The starting design is a nanobody (VHH) of 112 residues directed at an AMP-dependent synthetase/ligase domain-containing protein from Verrucomicrobiota. The target sequence may be a single domain of that protein.

Target: MFHRLGDTGYLDADGRLWFCGRKAERVETADGPLYTEQVEPIFNTHADVRRCALIGLGERGRQRPAIVVEPTSWDFVTSSADCRRFARELREIAKRFPHTSGIMLFYFREKFPVDVRHNAKIHRLTLTRWAAEGATGYESDPKR

Starting design: EVQLVESGGGLVQAGGSLRLSCVASGIIIRNDVMAWYRQPPGNERDWVATIIGGVTIYADSVKGRFTVSRDNAKNTLYLQMNSLEPEDTATYYCWDGNTRIWGQGTLVTVSS

Backbone model:
């Protein structure tokens, strides 16, 4: 059971304080936190990515990181074979940087939910729920 | 032997500037994916900036203040750091994403 300490942290079952910095902008993996501002720019270097979002699946402190991609054209992701190819390309980018090298899971969505009041800021919690509720993810690291 | 050697760190007042260098030997970095990371005292190593192809990208915390560049004739990666803040205090590391090696680091201390 987790106890929230307002916007900046929470306590886990062992009494450790998890400092989040910003509530919706980190993923808390077993190997430590990943921050959206550190991770998402790496994947935005792919020419077919319009924008992306880092999400975390599962329990805090043990979340599995994933990248949701809004492609520049939906034509790039019309089949599962296309999605697997795109995921492999993103995985090859992730492997080049120590802080992203553990990210192997990718999702594709035609349009991101955004908050138009805040300069179209991405609603990452909505993407997390969408992914967790049955969206197809593409894991790419078949050979390590 | 393949090496990356950072230099140019030191003590600087807030608002000041420093230029870090990362000299590569034993490899040619012309077309490599290269990055700068920094490790603040007592914290994890954080990504700062990347050069990939002809594109440079930056962490939000340094955007507009830091500039990465590469001089292929000198086989050297640079990080120009302007408008330095005490929060920029860290050991700065060069990373080559193609060979997957780190430099040894150079300490930057920004005093208020």
């Amino acid at each position: 059971m987790f106890h929230r300490l307002g916007d900046t942290g929470y306590l886990d079952a062992d009494g450790r304080l998890w400092f989040c910095g910003r509530k919706a902008e980190r993923v808390e993996t077993a190997d430590g936190p990943l921050y959206t501002e550190q991770v998402e720019p790496i994947f935005n270097t792919h020419a077919d990515v319009r924008r992306c979002a880092l999400i975390g699946l599962g329990e805090r402190g043990r979340q599995r990181p994933a990248i949701v991609v809004e492609p520049t054209s939906w034509d790039f992701v019309t089949s599962s074979a296309d999605c697997r190819r795109f995921a492999r390309e993103l995985r090859e980018i992730a492997k080049r940087f120590p802080h992203t090298s553990g990210i192997m899971l990718f999702y594709f969505r035609e349009k991101f939910p955004v908050d138009v009041r805040h300069n179209a800021k991405i609603h990452r919690l909505t993407l997390t729920r969408w992914a967790a509720e049955g969206a197809t993810g593409y894991e790419s690291d078949p050979k390590r | 032997e393949v090496q990356l050697v950072e230099s140019g760190g030191g003590l600087v007042q807030a608002g000041g500037s420093l230029r870090l260098s990362c000299v590569a030997s034993g490899i040619i970095i012309r077309n490599d994916v290269m990055a700068w990371y920094r490790q603040p005292p007592g914290n994890e190593r954080d990504w700062v900036a990347t050069i990939i192809g002809g594109v440079t990208i930056y962490a939000d915390s340094v955007k507009g203040r830091f500039t990465v560049s590469r001089d292929n004739a000198k086989n050297t990666l640079y990080l120009q750091m302007n408008s330095l803040e005490p929060e920029d205090t860290a050991t700065y590391y060069c990373w080559d994403g193609n060979t997957r090696i780190w430099g040894q680091g150079t300490l930057v201390t920004v005093s208020s």

All structures and outcomes here are computed predictions about the interface, untested by experiment. Numbering runs sequentially along each chain and follows no antibody scheme.

The nanobody sits across the target's helical residues E37, Q38, P41, I42 and T45, and a second stretch where helical K95 and R96 lead into the loop F97, P98 and H99. In CDR1, V33 and A35 lie against target F97, and V33 also meets R96. In CDR2, T50 touches F97, while I57 covers P41, I42 and T45. In CDR3, W95 and R100 hydrogen bond to the backbones of target R96 and K95, respectively.

The framework takes part too. Binder Y37 and W102 rest on target P98, and Y37 hydrogen bonds to H99. Binder W47 spans Q38, P41, I42 and H99, and binder D60 lies close to the similarly charged target E37.

## I52L/N98Q

With I52L in CDR2 and N98Q in CDR3, predicted affinity falls sharply from the start. Binder I52 only grazes target T45, as binder N98 does target R96, and the mutant cannot be placed reliably on the target. Such light contacts do not explain the loss, and neither substitution can be singled out.

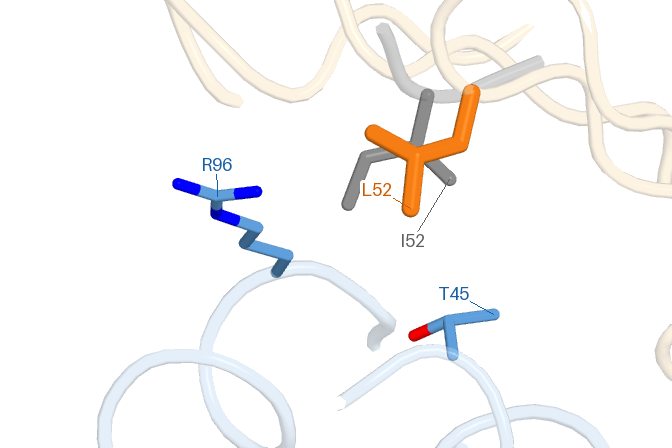
I52L with target T45 and R96, showing the old side chain in gray, the new one in orange and target residues in blue. These views use one predicted model apiece and draw its polar contacts as dashes; the text goes by what most predictions agree on, which may be fewer bonds.

## G54D

Predicted affinity falls steeply with G54D in CDR2. The glycine has no stable target contact, and the mutant has no dependable pose. Glycine allows backbone shapes that other residues resist, so aspartate may distort the loop.

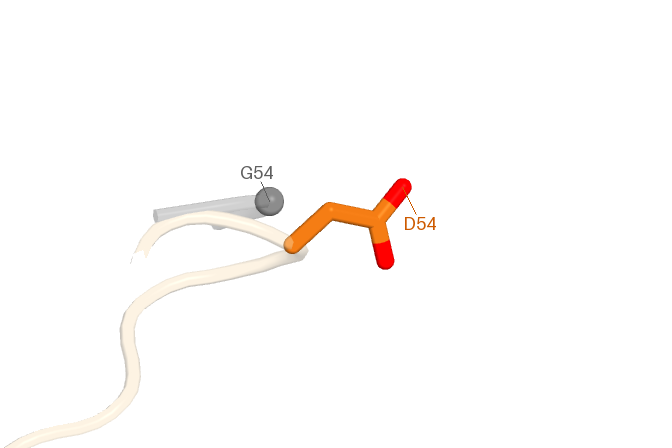
G54D laid onto the earlier design's pose, with no target residue near enough to draw.

## A35E

The CDR1 substitution A35E brings a large fall in predicted affinity. Alanine's methyl group lies against target F97, whereas glutamate yields no convincing complex. A longer, charged side chain probably lacks both room and water beside that aromatic ring.

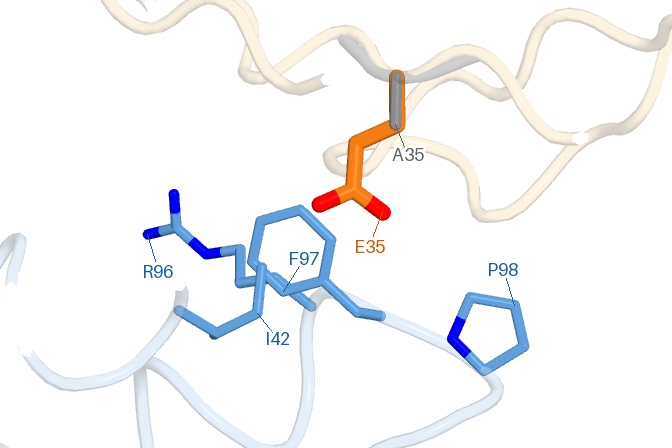
A35E laid onto the earlier design's pose, with target I42, R96, F97 and P98.

## A59L

Predicted affinity rises with A59L in CDR2, and this mutant replaces the start as the incumbent, the best design so far. Alanine only brushes target E37 and Q38, while leucine rests against E37. Binder D46 gains contact with Q38, and the backbone of binder W47 loses its hydrogen bond to that residue. The close approach of like charges between binder D60 and target E37 also disappears. Fuller contact and less repulsion plausibly account for the gain.

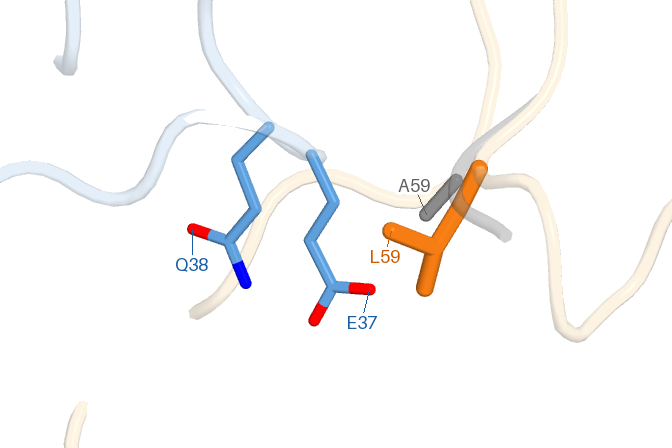
A59L beside target E37 and Q38.

## T50L

When T50L is added in CDR2, predicted affinity falls far below the incumbent's. Threonine touches target F97, and leucine reaches I42 as well. However, binder W47 and I57 both lose I42, and L59 loses E37. New hydrogen bonds from W47 to target Q38, and a contact between binder E44 and target P33, do not compensate. Added hydrophobic bulk here seems to disturb how the neighbors fit.

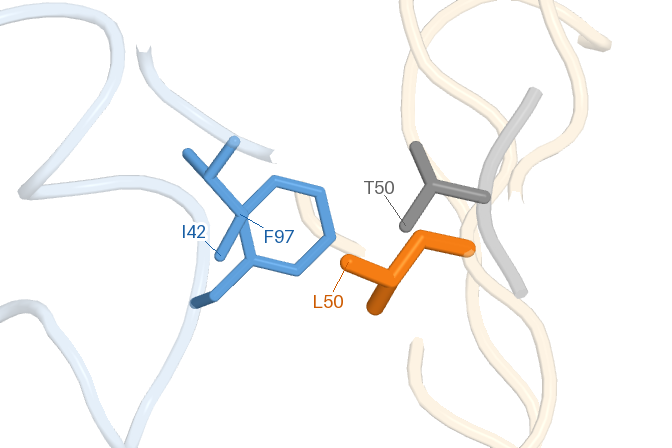
T50L beside target I42 and F97.

## Y58F/N98D

The mutant combines Y58F in CDR2 with N98D in CDR3, and predicted affinity rises. Both join A59L in the incumbent. Neither aromatic residue at binder position 58 holds a target contact, and position 98 only skims target R96 before and after. Aspartate may benefit from the arginine's positive charge, but the contacts show no cause and the two effects cannot be separated.

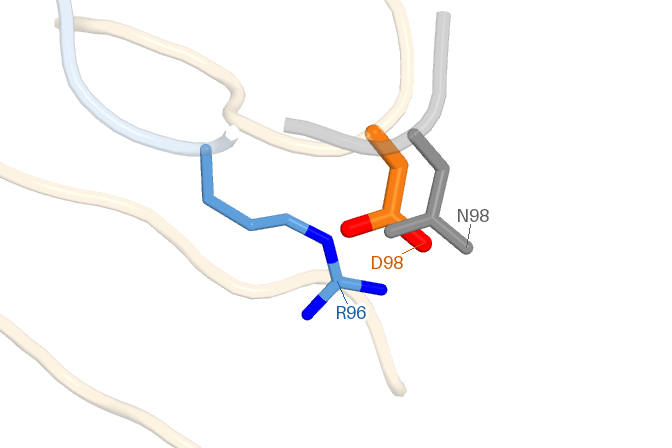
N98D near target R96.

## I57V

Predicted affinity rises with I57V in CDR2, and the substitution is carried forward. Valine, one carbon smaller, keeps target P41 and T45 but gives up I42. Meanwhile binder T50 gains target I42, binder I52 gains F97, and binder V55 gains T45. Trimming one side chain appears to let the rest of CDR2 settle closer.

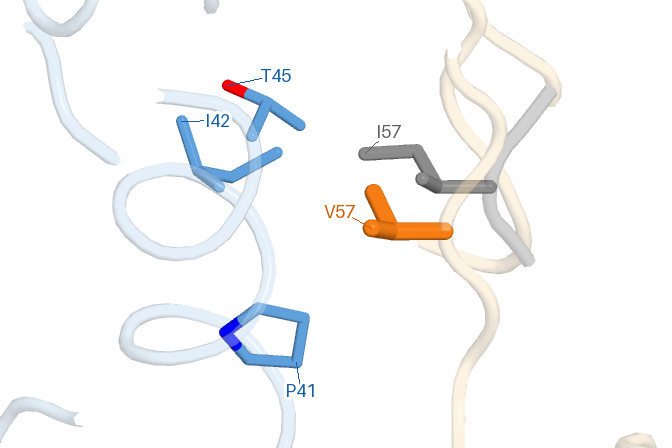
I57V with target P41, I42 and T45.

## T50A/F58N

The CDR2 pair T50A/F58N leaves predicted affinity about level, so the incumbent stays. Alanine keeps target F97 but loses I42, and position 58 remains at the fringe of P41. Binder W95 loses F97. At target R96, binder D32 gains a salt bridge and binder R30 a backbone hydrogen bond, though R30 also brings a like charge close. These gains and losses may cancel.

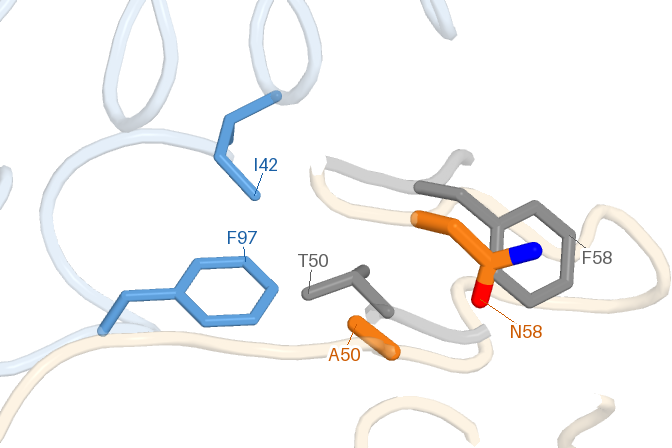
T50A/F58N with target I42 and F97.

## W95Y

With W95Y in CDR3, predicted affinity is essentially unchanged, and tryptophan is retained. It touches target F97 and P98 and hydrogen bonds to the R96 backbone, whereas tyrosine keeps only P98. This suggests that an aromatic ring against the proline supplies most of what the position needs.

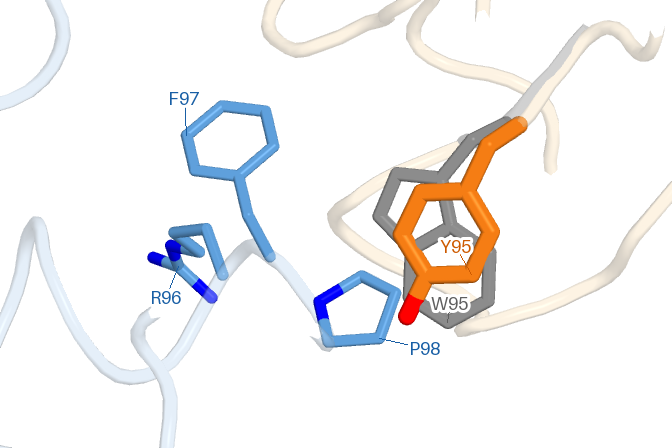
W95Y with target R96, F97 and P98.

## L59T

Predicted affinity holds steady with L59T in CDR2, which is not adopted. Threonine replaces leucine's packing against target E37 with a hydrogen bond, and the backbone of binder W47 regains its bond to Q38. Either way of engaging E37 seems to serve.

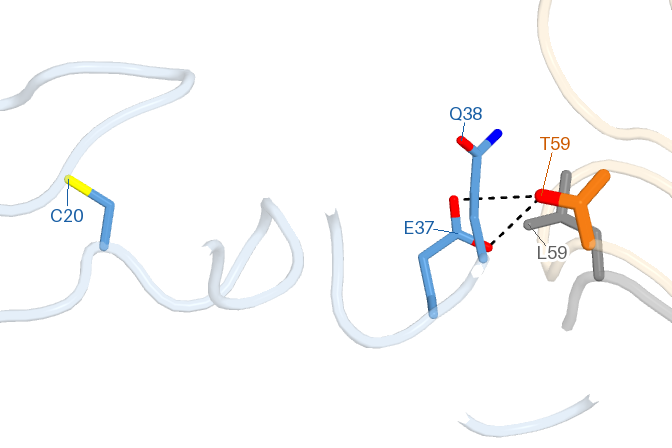
L59T with target C20, E37 and Q38.

## R100F

R100F in CDR3 makes little difference to predicted affinity, and the incumbent keeps arginine. The hydrogen bond to the target K95 backbone gives way to a ring lying against R96, while binder W95 loses F97. The new packing may roughly repay these losses.

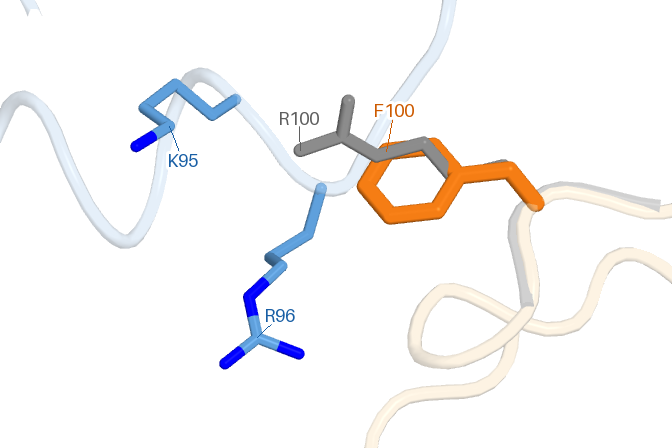
R100F beside target K95 and R96.

## V55P/R100K

For V55P in CDR2 together with R100K in CDR3, predicted affinity falls. Proline loses valine's contact with target T45, and lysine scarcely reaches K95, where arginine makes a backbone hydrogen bond. Binder T50, I52 and V57 also lose target I42, F97 and P41, respectively. Proline's rigid backbone could be reshaping CDR2, although either substitution may contribute.

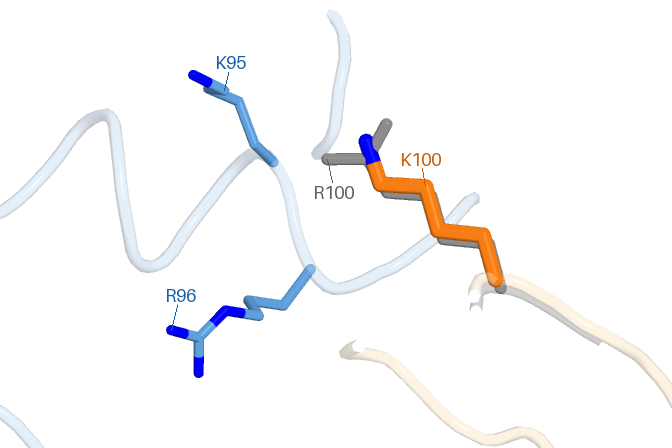
R100K beside target K95 and R96.

## T50Y

Predicted affinity falls heavily with T50Y in CDR2. Threonine fits against target I42 and F97, but the tyrosine mutant finds no reliable placement. Its large ring probably overfills this part of the interface.

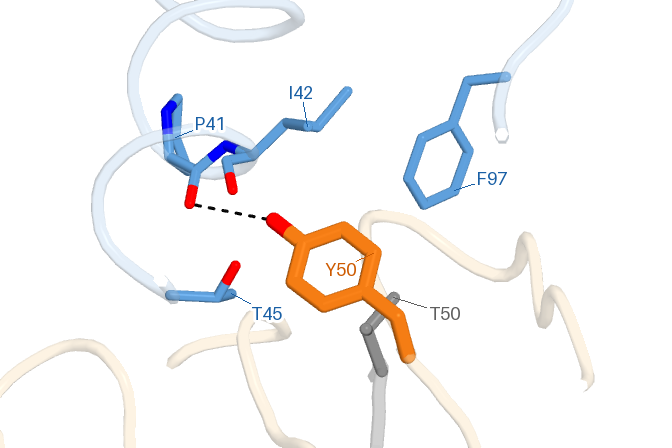
T50Y with target P41, I42, T45 and F97.

## D98G

D98G in CDR3 produces a steep fall in predicted affinity. Aspartate's glancing contact with target R96 disappears, and over in CDR2, binder T50, I52 and V55 lose target I42, F97 and T45. Removing the charge or loosening the backbone may shift the whole nanobody. A residue can evidently matter while making little direct contact.

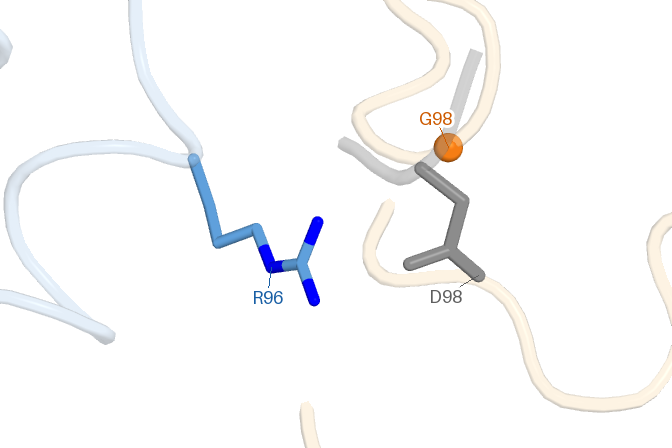
D98G near target R96.

## G97K

With G97K in CDR3, predicted affinity falls a long way. Glycine lies just within reach of target R96, and the mutant has no trustworthy pose. A side chain here may crowd the interface or strain the loop, and lysine would also bring positive charge near the arginine.

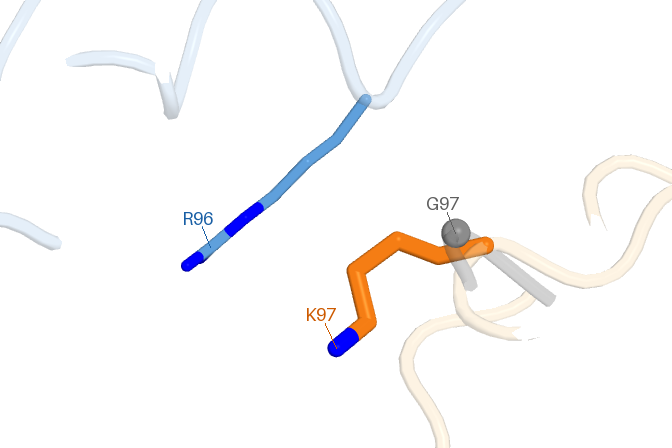
G97K near target R96.

## T50V

Predicted affinity falls sharply with T50V in CDR2. Valine touches target I42 and F97 just as threonine does, yet binder V57 loses P41 and T45, and L59 loses E37. Binder W47 gains hydrogen bonds to target Q38 and H99. Valine and threonine are nearly the same size, so exchanging a hydroxyl for a methyl seems enough to reseat the binder.

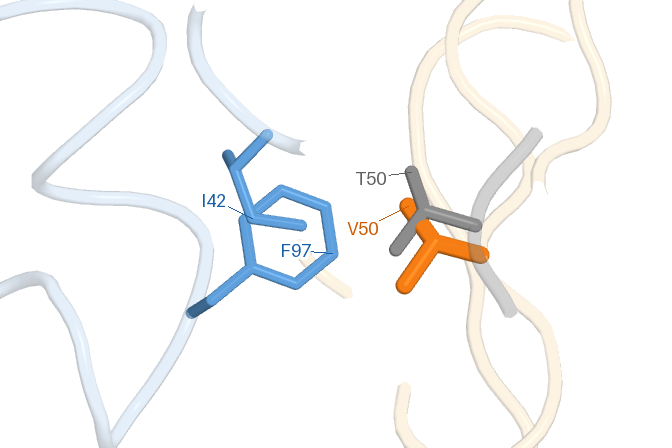
T50V beside target I42 and F97.

## I52Q

The mutant carries I52Q in CDR2, and its predicted affinity falls. Isoleucine bridges target T45 and F97, while glutamine merely brushes T45. Binder T50, V55 and V57 lose target I42, T45 and P41, respectively. The branched, nonpolar shape of isoleucine probably helps hold this cluster together.

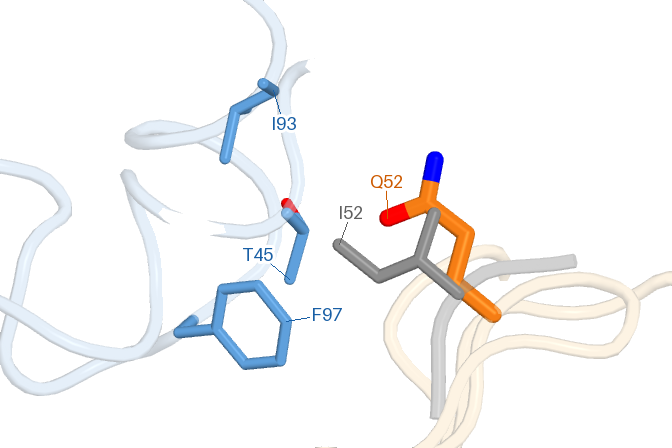
I52Q with target T45, I93 and F97.

## T50Y/G97D

Combining T50Y in CDR2 with G97D in CDR3 makes predicted affinity fall drastically. In the incumbent, threonine meets target I42 and F97 and glycine grazes R96, but the mutant gives no credible complex. T50Y alone already causes a large fall, so the effect of G97D is unknown, except that it brings no rescue.

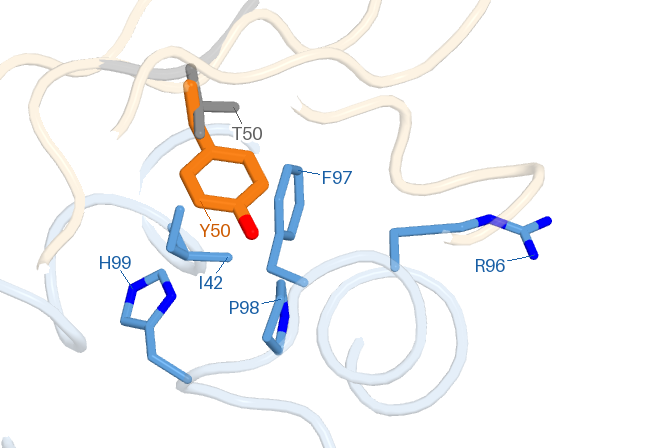
T50Y laid onto the earlier design's pose, with target I42, R96, F97, P98 and H99.

## The final design and what the target favors

The best design is I57V/Y58F/A59L/N98D. Its predicted affinity is far above the start's, and its interface is modelled with confidence.

Final design: EVQLVESGGGLVQAGGSLRLSCVASGIIIRNDVMAWYRQPPGNERDWVATIIGGVTVFLDSVKGRFTVSRDNAKNTLYLQMNSLEPEDTATYYCWDGDTRIWGQGTLVTVSS

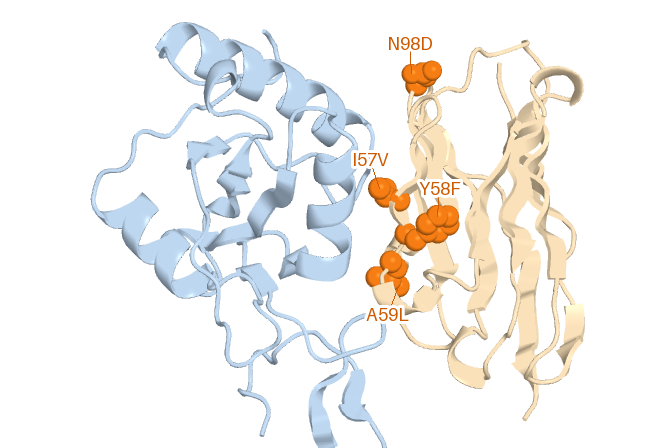
The whole final complex, with the target in pale blue, the binder in pale orange and side chains that differ from the start as orange spheres.

The predictions favor a closely fitted, largely nonpolar surface over target P41, I42, T45, F97 and P98. Binder V33 and the framework aromatics Y37, W47 and W102 supply much of it, though none is varied here. Around F97, the preferred residues are a small alanine at binder position 35, threonine at 50 and isoleucine at 52. Alanine at 50 is tolerated, at least alongside F58N. Valines at 55 and 57 cover target T45, with valine preferred over isoleucine at 57.

Other binder positions allow more choice. Leucine or threonine at 59 engages target E37, tryptophan or tyrosine at 95 covers P98, and arginine or phenylalanine serves at 100. Near target R96, the predictions favor binder G97 and D98, the latter introduced together with F58.

They argue against glutamate at binder position 35, leucine, valine or tyrosine at 50, glutamine at 52, aspartate at 54, lysine at 97 and glycine at 98, as well as the pairs I52L/N98Q and V55P/R100K. On this target, a substitution's modelled value often seems to depend as much on its neighbors' contacts as on its own.